An exposed phenylalanine, set on a helix among basic residues, marked the binding site on the target, a BrnT family toxin from a Nitrososphaerota archaeon. The binder was a nanobody, numbered here sequentially along its chain. All structures were computed, and differences in binding reflect how a prediction model rated each interface, not measurements.

Target: MERLPAAASTPDGKKVTLTRDDWLHVRFRHPEVGNNPAALCKPSPHPDEIHQDRRGGHHALKRIDQRHFLVVIYEFAEGRGGLIRTAFIINEKRKKRRYRTP

Starting nanobody: QVQLQESGGGLVQAGGSLRLSCAASGRTSSIAQMGWFRQAPGKEREFVAAINLRSGTPYDADSVKGRFAISRDNAKNTVYLQMNSLKPEDTAVYYCAATLKDDDYEGPNSTIYWGQGTQVTVSS

Here is the predicted structure of the unmutated complex.
Amino acid sequence: MERLPAAASTPDGKKVTLTRDDWLHVRFRHPEVGNNPAALCKPSPHPDEIHQDRRGGHHALKRIDQRHFLVVIYEFAEGRGGLIRTAFIINEKRKKRRYRTP
Amino acid sequence: QVQLQESGGGLVQAGGSLRLSCAASGRTSSIAQMGWFRQAPGKEREFVAAINLRSGTPYDADSVKGRFAISRDNAKNTVYLQMNSLKPEDTAVYYCAATLKDDDYEGPNSTIYWGQGTQVTVSS
Repeated sequence: MERLPAAASTPDGKKVTLTRDDWLHVRFRHPEVGNNPAALCKPSPHPDEIHQDRRGGHHALKRIDQRHFLVVIYEFAEGRGGLIRTAFIINEKRKKRRYRTP
Repeated sequence: QVQLQESGGGLVQAGGSLRLSCAASGRTSSIAQMGWFRQAPGKEREFVAAINLRSGTPYDADSVKGRFAISRDNAKNTVYLQMNSLKPEDTAVYYCAATLKDDDYEGPNSTIYWGQGTQVTVSS
């Protein structure tokens, strides 16, 4: 199965890749992120914040302007390494609501 | 389980116009986005346009901006792609697409539902 050449590292040195199918999903579902798949590879190496959801997905947040963050969600599948599954943009208010510290 | 049926494709001369329609059936209340992709021979399927069914906000690919317009009729569960100033480069199979509503912060829902496609051919 053919993949895009978009790949990135995580803060702990693991590799995540963005497949063609996942890119089509992001492009269609969250078109505000634009038409550059390389941009989805920028948060995971050096996120401003990183959170883990109940499913084990990692939410890497990177501030893109005064009030907005790019969120990239990656996860690891058994035997397949890491995959970037989705990305979207949130504002500061929504970020505080979604990413509370326990 | 969403089904999508395209119509409106055909043969048109360069500079002409076509209007594509896509009617959704099945679990239509679960749909968040509808839109269009296209695939020319020997090329990868590419994004053309999308519309958020709740807000009505449209999004267009740069290659069609100013020439194509996506719109919706939620009462009929239908979206339209008005294609103006057509060029031979717009020749492709056009696929209606839909994605479902998902949880804002999680969800494995990366599924795109596809129609069977409708051929658009723009002659020079």

Initially, nanobody residues Gln33, Phe37, Phe47, Ala50, Ala97, Thr99 and Ile112 surrounded target Phe28. Each mutant was built on and compared with the reference, the best design up to that point. All changes were in the nanobody.

## Mutant 1

G107R and I112V altered CDR3, where Gly107 grazed target Arg55 and Ile112 packed against Leu24, His25 and Phe28. Predicted affinity was lower. Arg107 formed salt bridges with target Asp53 and Glu75, but Val112 kept only His25, and Gln33 lost its hydrogen bonds. Poorer coverage of the helix may have outweighed the new charge pairs.

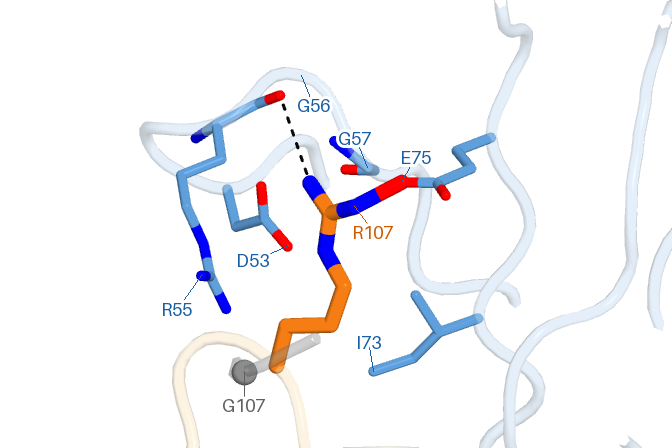
G107R near target Asp53, Arg55 and Glu75, with the old side chain gray, the new one orange and target residues blue. These views use one predicted model apiece and draw its polar contacts as dashes; some don't hold up in repeat predictions, and the text doesn't count them.

## Mutant 2

D102T and D104T removed two CDR3 charges: Asp102 had brushed target Arg29, and Asp104 had paired with Arg94. Predicted affinity was essentially unchanged. Neither threonine held a steady contact, while nanobody Tyr105 gained target Phe88. The salt bridge appeared dispensable.

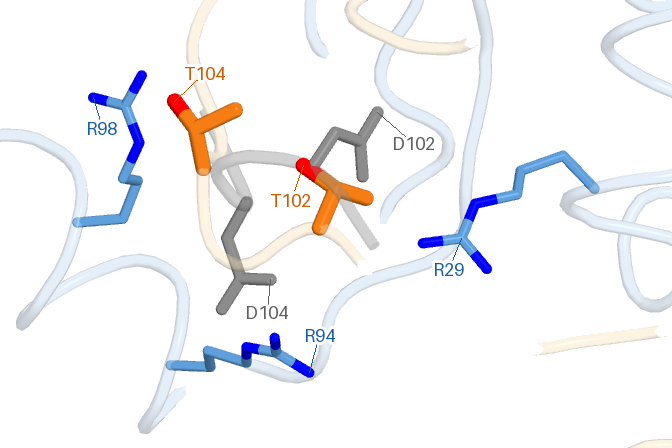
D102T and D104T with target Arg29, Arg94 and Arg98.

## Mutant 3

K101W, D104Y and N109S replaced CDR3 residues that, respectively, grazed target Arg29, paired with Arg94 and made a backbone hydrogen bond to His25. The mutant was predicted to bind about as tightly. The pose shifted and Ser109 bonded to Arg29, but neither new aromatic ring found substantial packing.

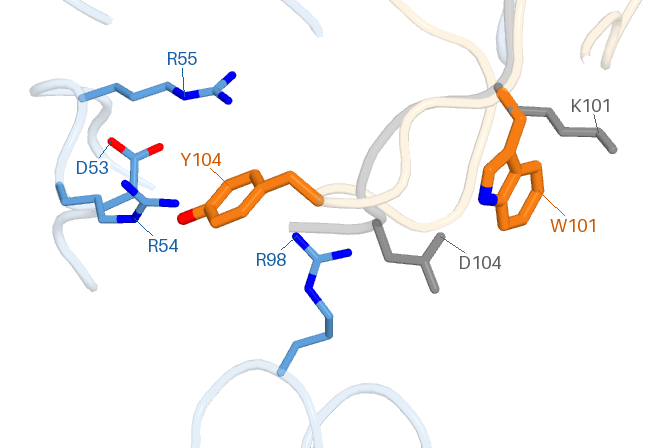
D104Y and K101W near target Arg54 and Arg55, with the old binder overlaid.

## Mutant 4

T99I, G107P and I112Y changed CDR3 residues touching target Phe28 (Thr99), Arg55 (Gly107, marginally) and Leu24, His25 and Phe28 (Ile112). Predicted affinity rose, and this became the reference. Ile99 reached Arg29 as well as Phe28, Tyr112 packed on Phe28 and hydrogen-bonded to His25, and Pro107 still only grazed Arg55. Fuller enclosure of the phenylalanine plausibly helped, although no change was isolated.

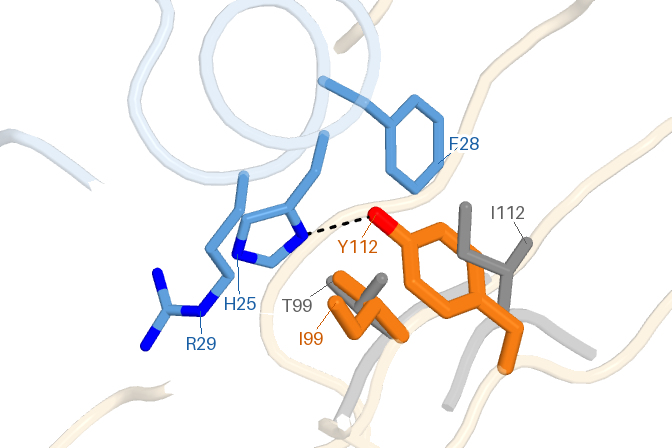
I112Y and T99I beside target His25, Phe28 and Arg29, with the old binder overlaid.

## Mutant 5

A32E, Q33K and Y59E introduced charges. In CDR1, Ala32 had skimmed target Arg29, while Gln33 packed on Phe28 and Arg29; in CDR2, Tyr59 lay against Pro31 and Glu32. Binding was predicted to be far weaker, and no reliable pose emerged. Lys33 may have been repelled by Arg29, and Glu59 by Glu32.

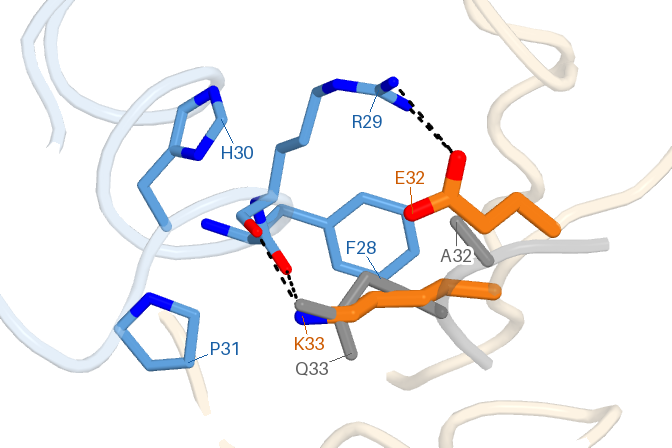
Q33K and A32E near target Phe28 and Arg29.

## Mutant 6

Y59I removed the ring lying on target Pro31 and Glu32, and A97E replaced a small CDR3 residue touching Phe28. Predicted affinity fell sharply, leaving the pose uncertain. Burying a carboxylate against phenylalanine would be costly, though losing the tyrosine may also have mattered.

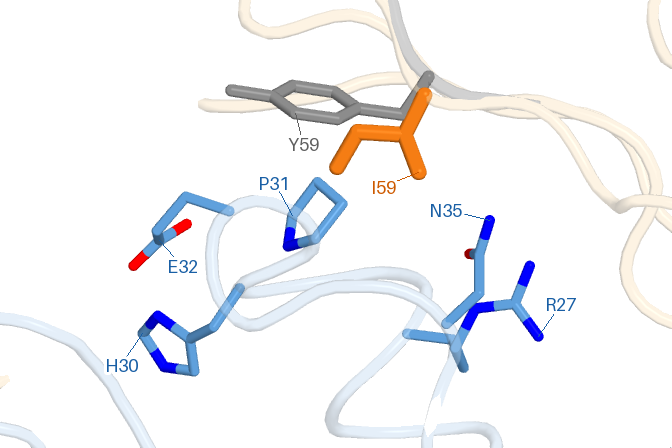
Y59I near target Pro31 and Glu32, laid onto the reference pose.

## Mutant 7

G35Y enlarged a CDR1 glycine just touching target Phe28. With it, Y59G removed the ring on Pro31 and Glu32, and Y112I the ring on His25 and Phe28. The mutant was predicted to bind much more weakly and could not be placed confidently. Crowding at position 35 and lost aromatic packing were both plausible causes.

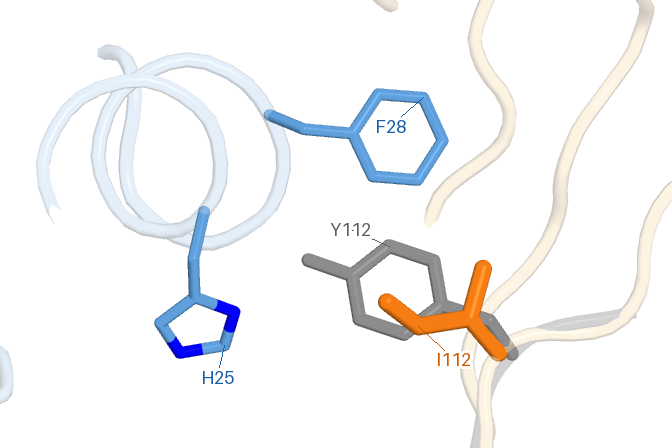
Y112I beside target His25 and Phe28, laid onto the reference pose.

## Mutant 8

L53F, Y59W and S110P replaced a CDR2 leucine without steady contacts, the tyrosine on target Pro31 and Glu32, and a CDR3 serine grazing His25. This mutant was predicted to bind more tightly and became the reference. Trp59 retained Pro31 and hydrogen-bonded to the Arg27 backbone, Pro110 packed on His25, and Phe53 stayed uninvolved. The indole's hydrogen bond and a stiffer loop could each have contributed.

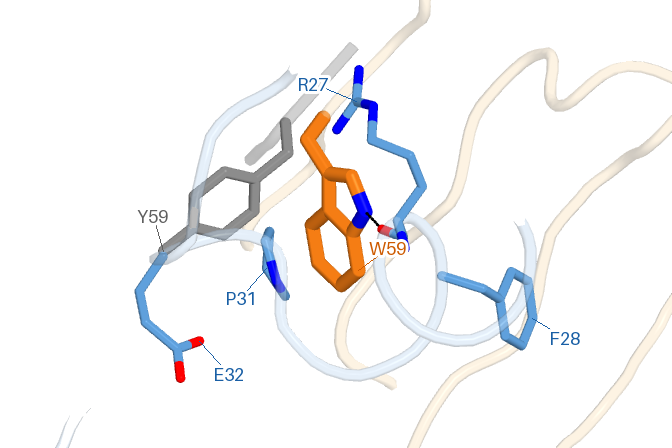
Y59W with target Arg27, Phe28, Pro31 and Glu32.

## Mutant 9

G35W and N109E replaced residues in slight contact with target Phe28 and Arg85, respectively. Predicted affinity was far lower, with no dependable pose. Tryptophan probably filled space that Phe28 needed, although the glutamate's effect could not be separated.

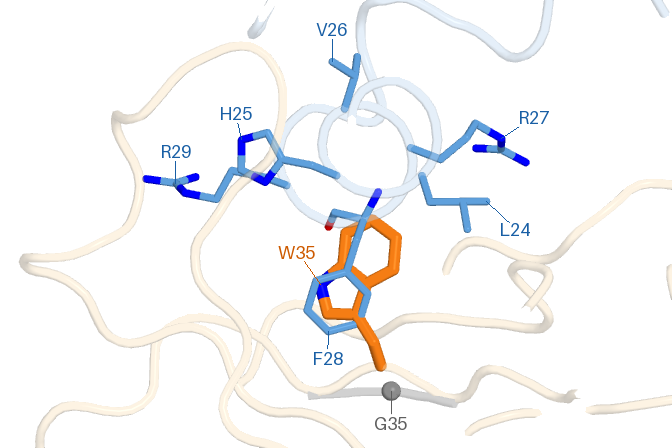
G35W near target Leu24 and Phe28, laid onto the reference pose.

## Mutant 10

I99V, N109S and Y112W changed CDR3, where Ile99 packed on target Phe28 and Arg29, Asn109 brushed Arg85, and Tyr112 touched Phe28 and bonded to His25. Much weaker binding was predicted. Val99 lost Arg29, Ser109 had no steady partner, and Trp112 packed on His25 and Phe28 without the hydrogen bond. Exact fit here seemed to matter more than hydrophobicity alone.

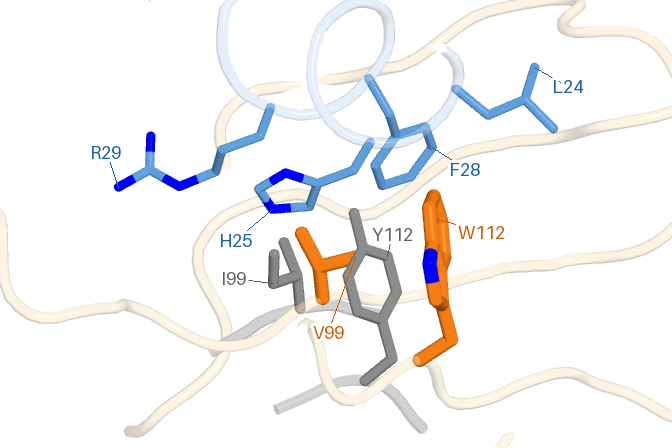
Y112W and I99V beside target His25, Phe28 and Arg29.

## Mutant 11

G35S, I99V and Y105L altered the glycine beside target Phe28, the isoleucine on Phe28 and Arg29, and a CDR3 tyrosine on Arg98. Predicted affinity dropped steeply, and the pose was unresolved. Even serine might have crowded Phe28, but I99V, shared with mutant 10, was also suspect.

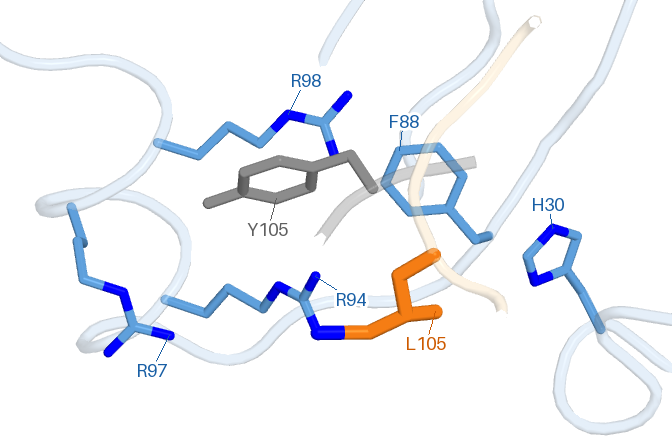
Y105L near target Phe88, Arg94 and Arg98.

## Mutant 12

Q33I replaced the glutamine that packed on target Phe28 and Arg29 and bonded to the latter's backbone; P108R replaced a CDR3 proline resting on Arg55. Predicted affinity was higher, making this the reference. Ile33 kept both packing contacts, and Trp59 now packed on Phe28 and bonded to its backbone. Despite nearby Arg55, Arg108 formed salt bridges with target Asp53 and Glu75 and lay against Ile73, Arg85 and Thr86. Either the greasier surroundings of Phe28 or the charge pairing could explain the gain.

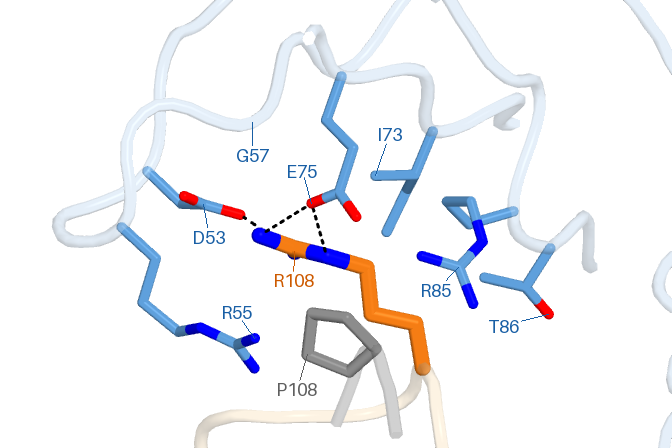
P108R among target Asp53, Arg55, Ile73, Glu75, Arg85 and Thr86.

## Mutant 13

G35R replaced the glycine bordering target Phe28, and P107I a proline lightly touching His25, Thr86, Phe88 and Arg98. The mutant was predicted to bind far more weakly, without a credible pose. Like every substitute tried at position 35, arginine may have intruded on the room for Phe28.

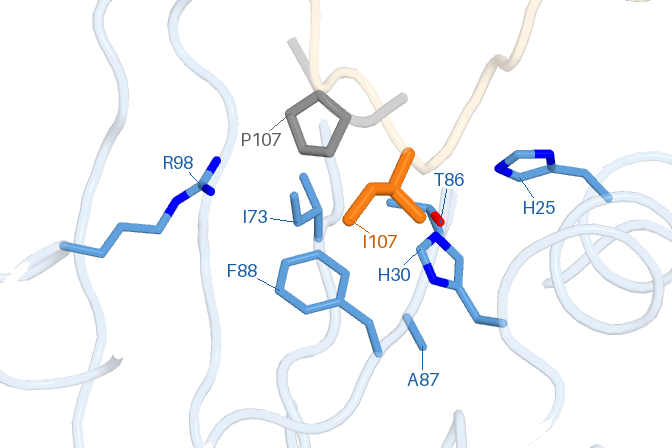
P107I near target His25, Thr86, Phe88 and Arg98, laid onto the reference pose.

## Mutant 14

N52D and G56N changed CDR2 residues lacking steady contacts, while R108P removed the arginine paired with target Asp53 and Glu75. Predicted affinity stayed about level. Pro108 packed only on Arg55, and the CDR2 pair remained uninvolved. The salt bridges thus looked optional, hinting that Ile33 mattered more in mutant 12.

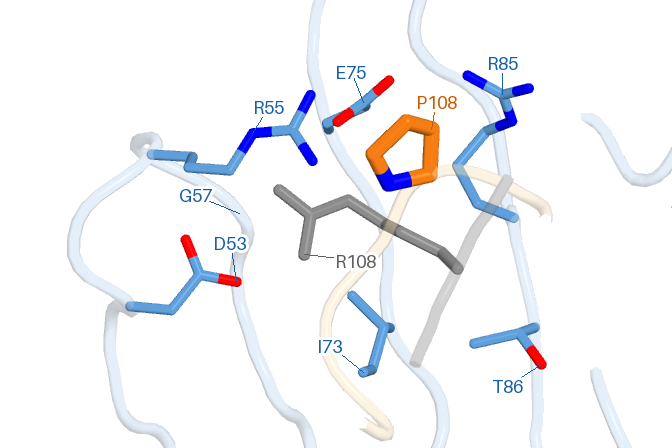
R108P with target Asp53, Arg55 and Glu75.

## Mutant 15

S55K in CDR2 and L100G in CDR3, both at positions without steady contacts, accompanied R108P at the arginine bridging target Asp53 and Glu75. Weaker binding was predicted. Lys55 found no partner, Gly100 grazed Arg29, and Pro108 made only glancing contacts. Since mutant 14 tolerated R108P, the other changes were implicated.

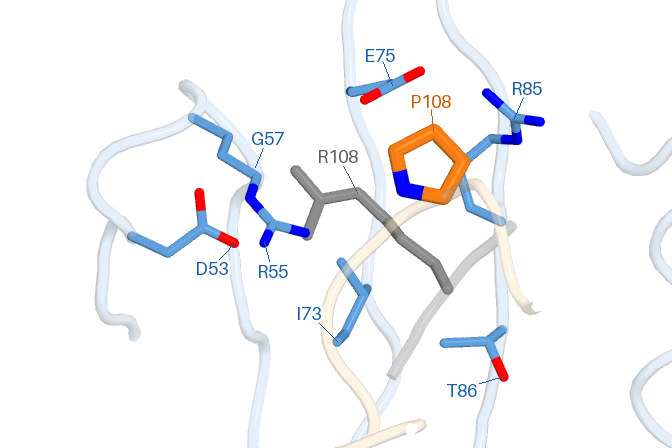
R108P near target Arg55, Glu75 and Arg85.

## Mutant 16

Y105I, P107S and N109A replaced two CDR3 residues in light contact around target Arg98 and an asparagine hydrogen-bonded to Arg85. Predicted affinity was comparable. Ile105 packed on Phe88 and Arg94, while Ser107 and Ala109 only skimmed the target. New packing may have offset the lost bond.

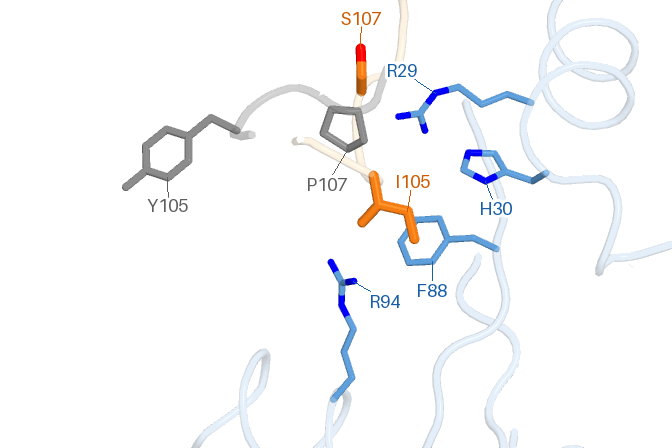
Y105I and P107S near target Phe88 and Arg94, with the old binder overlaid.

## Mutant 17

L100G and R108P again removed the leucine without steady contacts and the arginine paired with target Asp53 and Glu75, now leaving Ser55 intact. Predicted affinity was lower. Gly100 held no lasting contact, and Pro108 made a backbone hydrogen bond to Arg85. Comparison with mutant 14 pointed to L100G. Contacts did not explain this; the leucine may have supported the shape of CDR3.

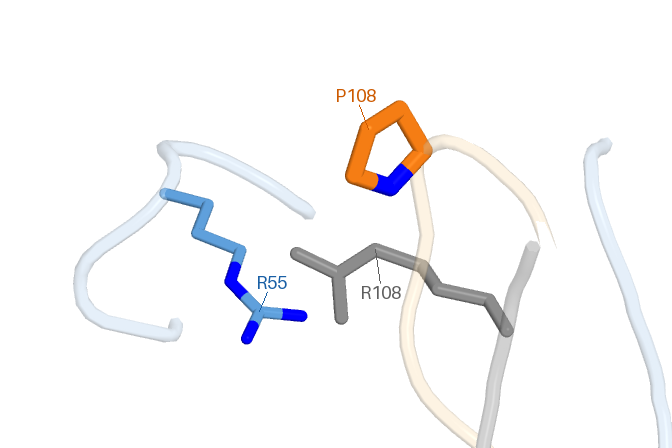
R108P beside target Arg55, with the old binder overlaid.

## What the predictions favored

Mutant 12 was the best design overall and was predicted to bind far more tightly than the starting nanobody. It carried Q33I, L53F, Y59W, T99I, G107P, P108R, S110P and I112Y.

Final nanobody: QVQLQESGGGLVQAGGSLRLSCAASGRTSSIAIMGWFRQAPGKEREFVAAINFRSGTPWDADSVKGRFAISRDNAKNTVYLQMNSLKPEDTAVYYCAAILKDDDYEPRNPTYYWGQGTQVTVSS

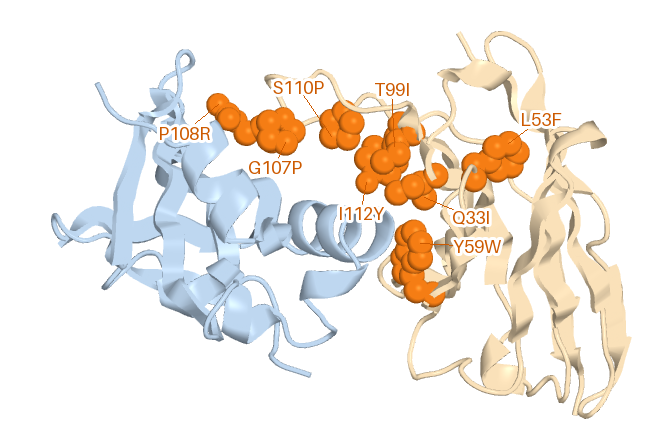
The final complex, with the target pale blue, the binder pale orange and changed side chains as orange spheres.

The predictions favored a snug, largely nonpolar pocket for target Phe28, lined by nanobody Ile33, Phe37, Phe47 and Ile99, with small residues at 35, 50 and 97. At its rim, they favored rings that also hydrogen-bond: Trp59 to the target's Arg27 and Phe28 backbone, and Tyr112 to His25, on which Pro110 also packed. Arg108 suited the target's acidic Asp53 and Glu75 but appeared replaceable.

Because changes came in groups, individual assignments remained inferences. The predictions argued against any side chain at 35, charge within the pocket, shortening Ile99, removing the rings at 59 or 112, and replacing Leu100 with glycine.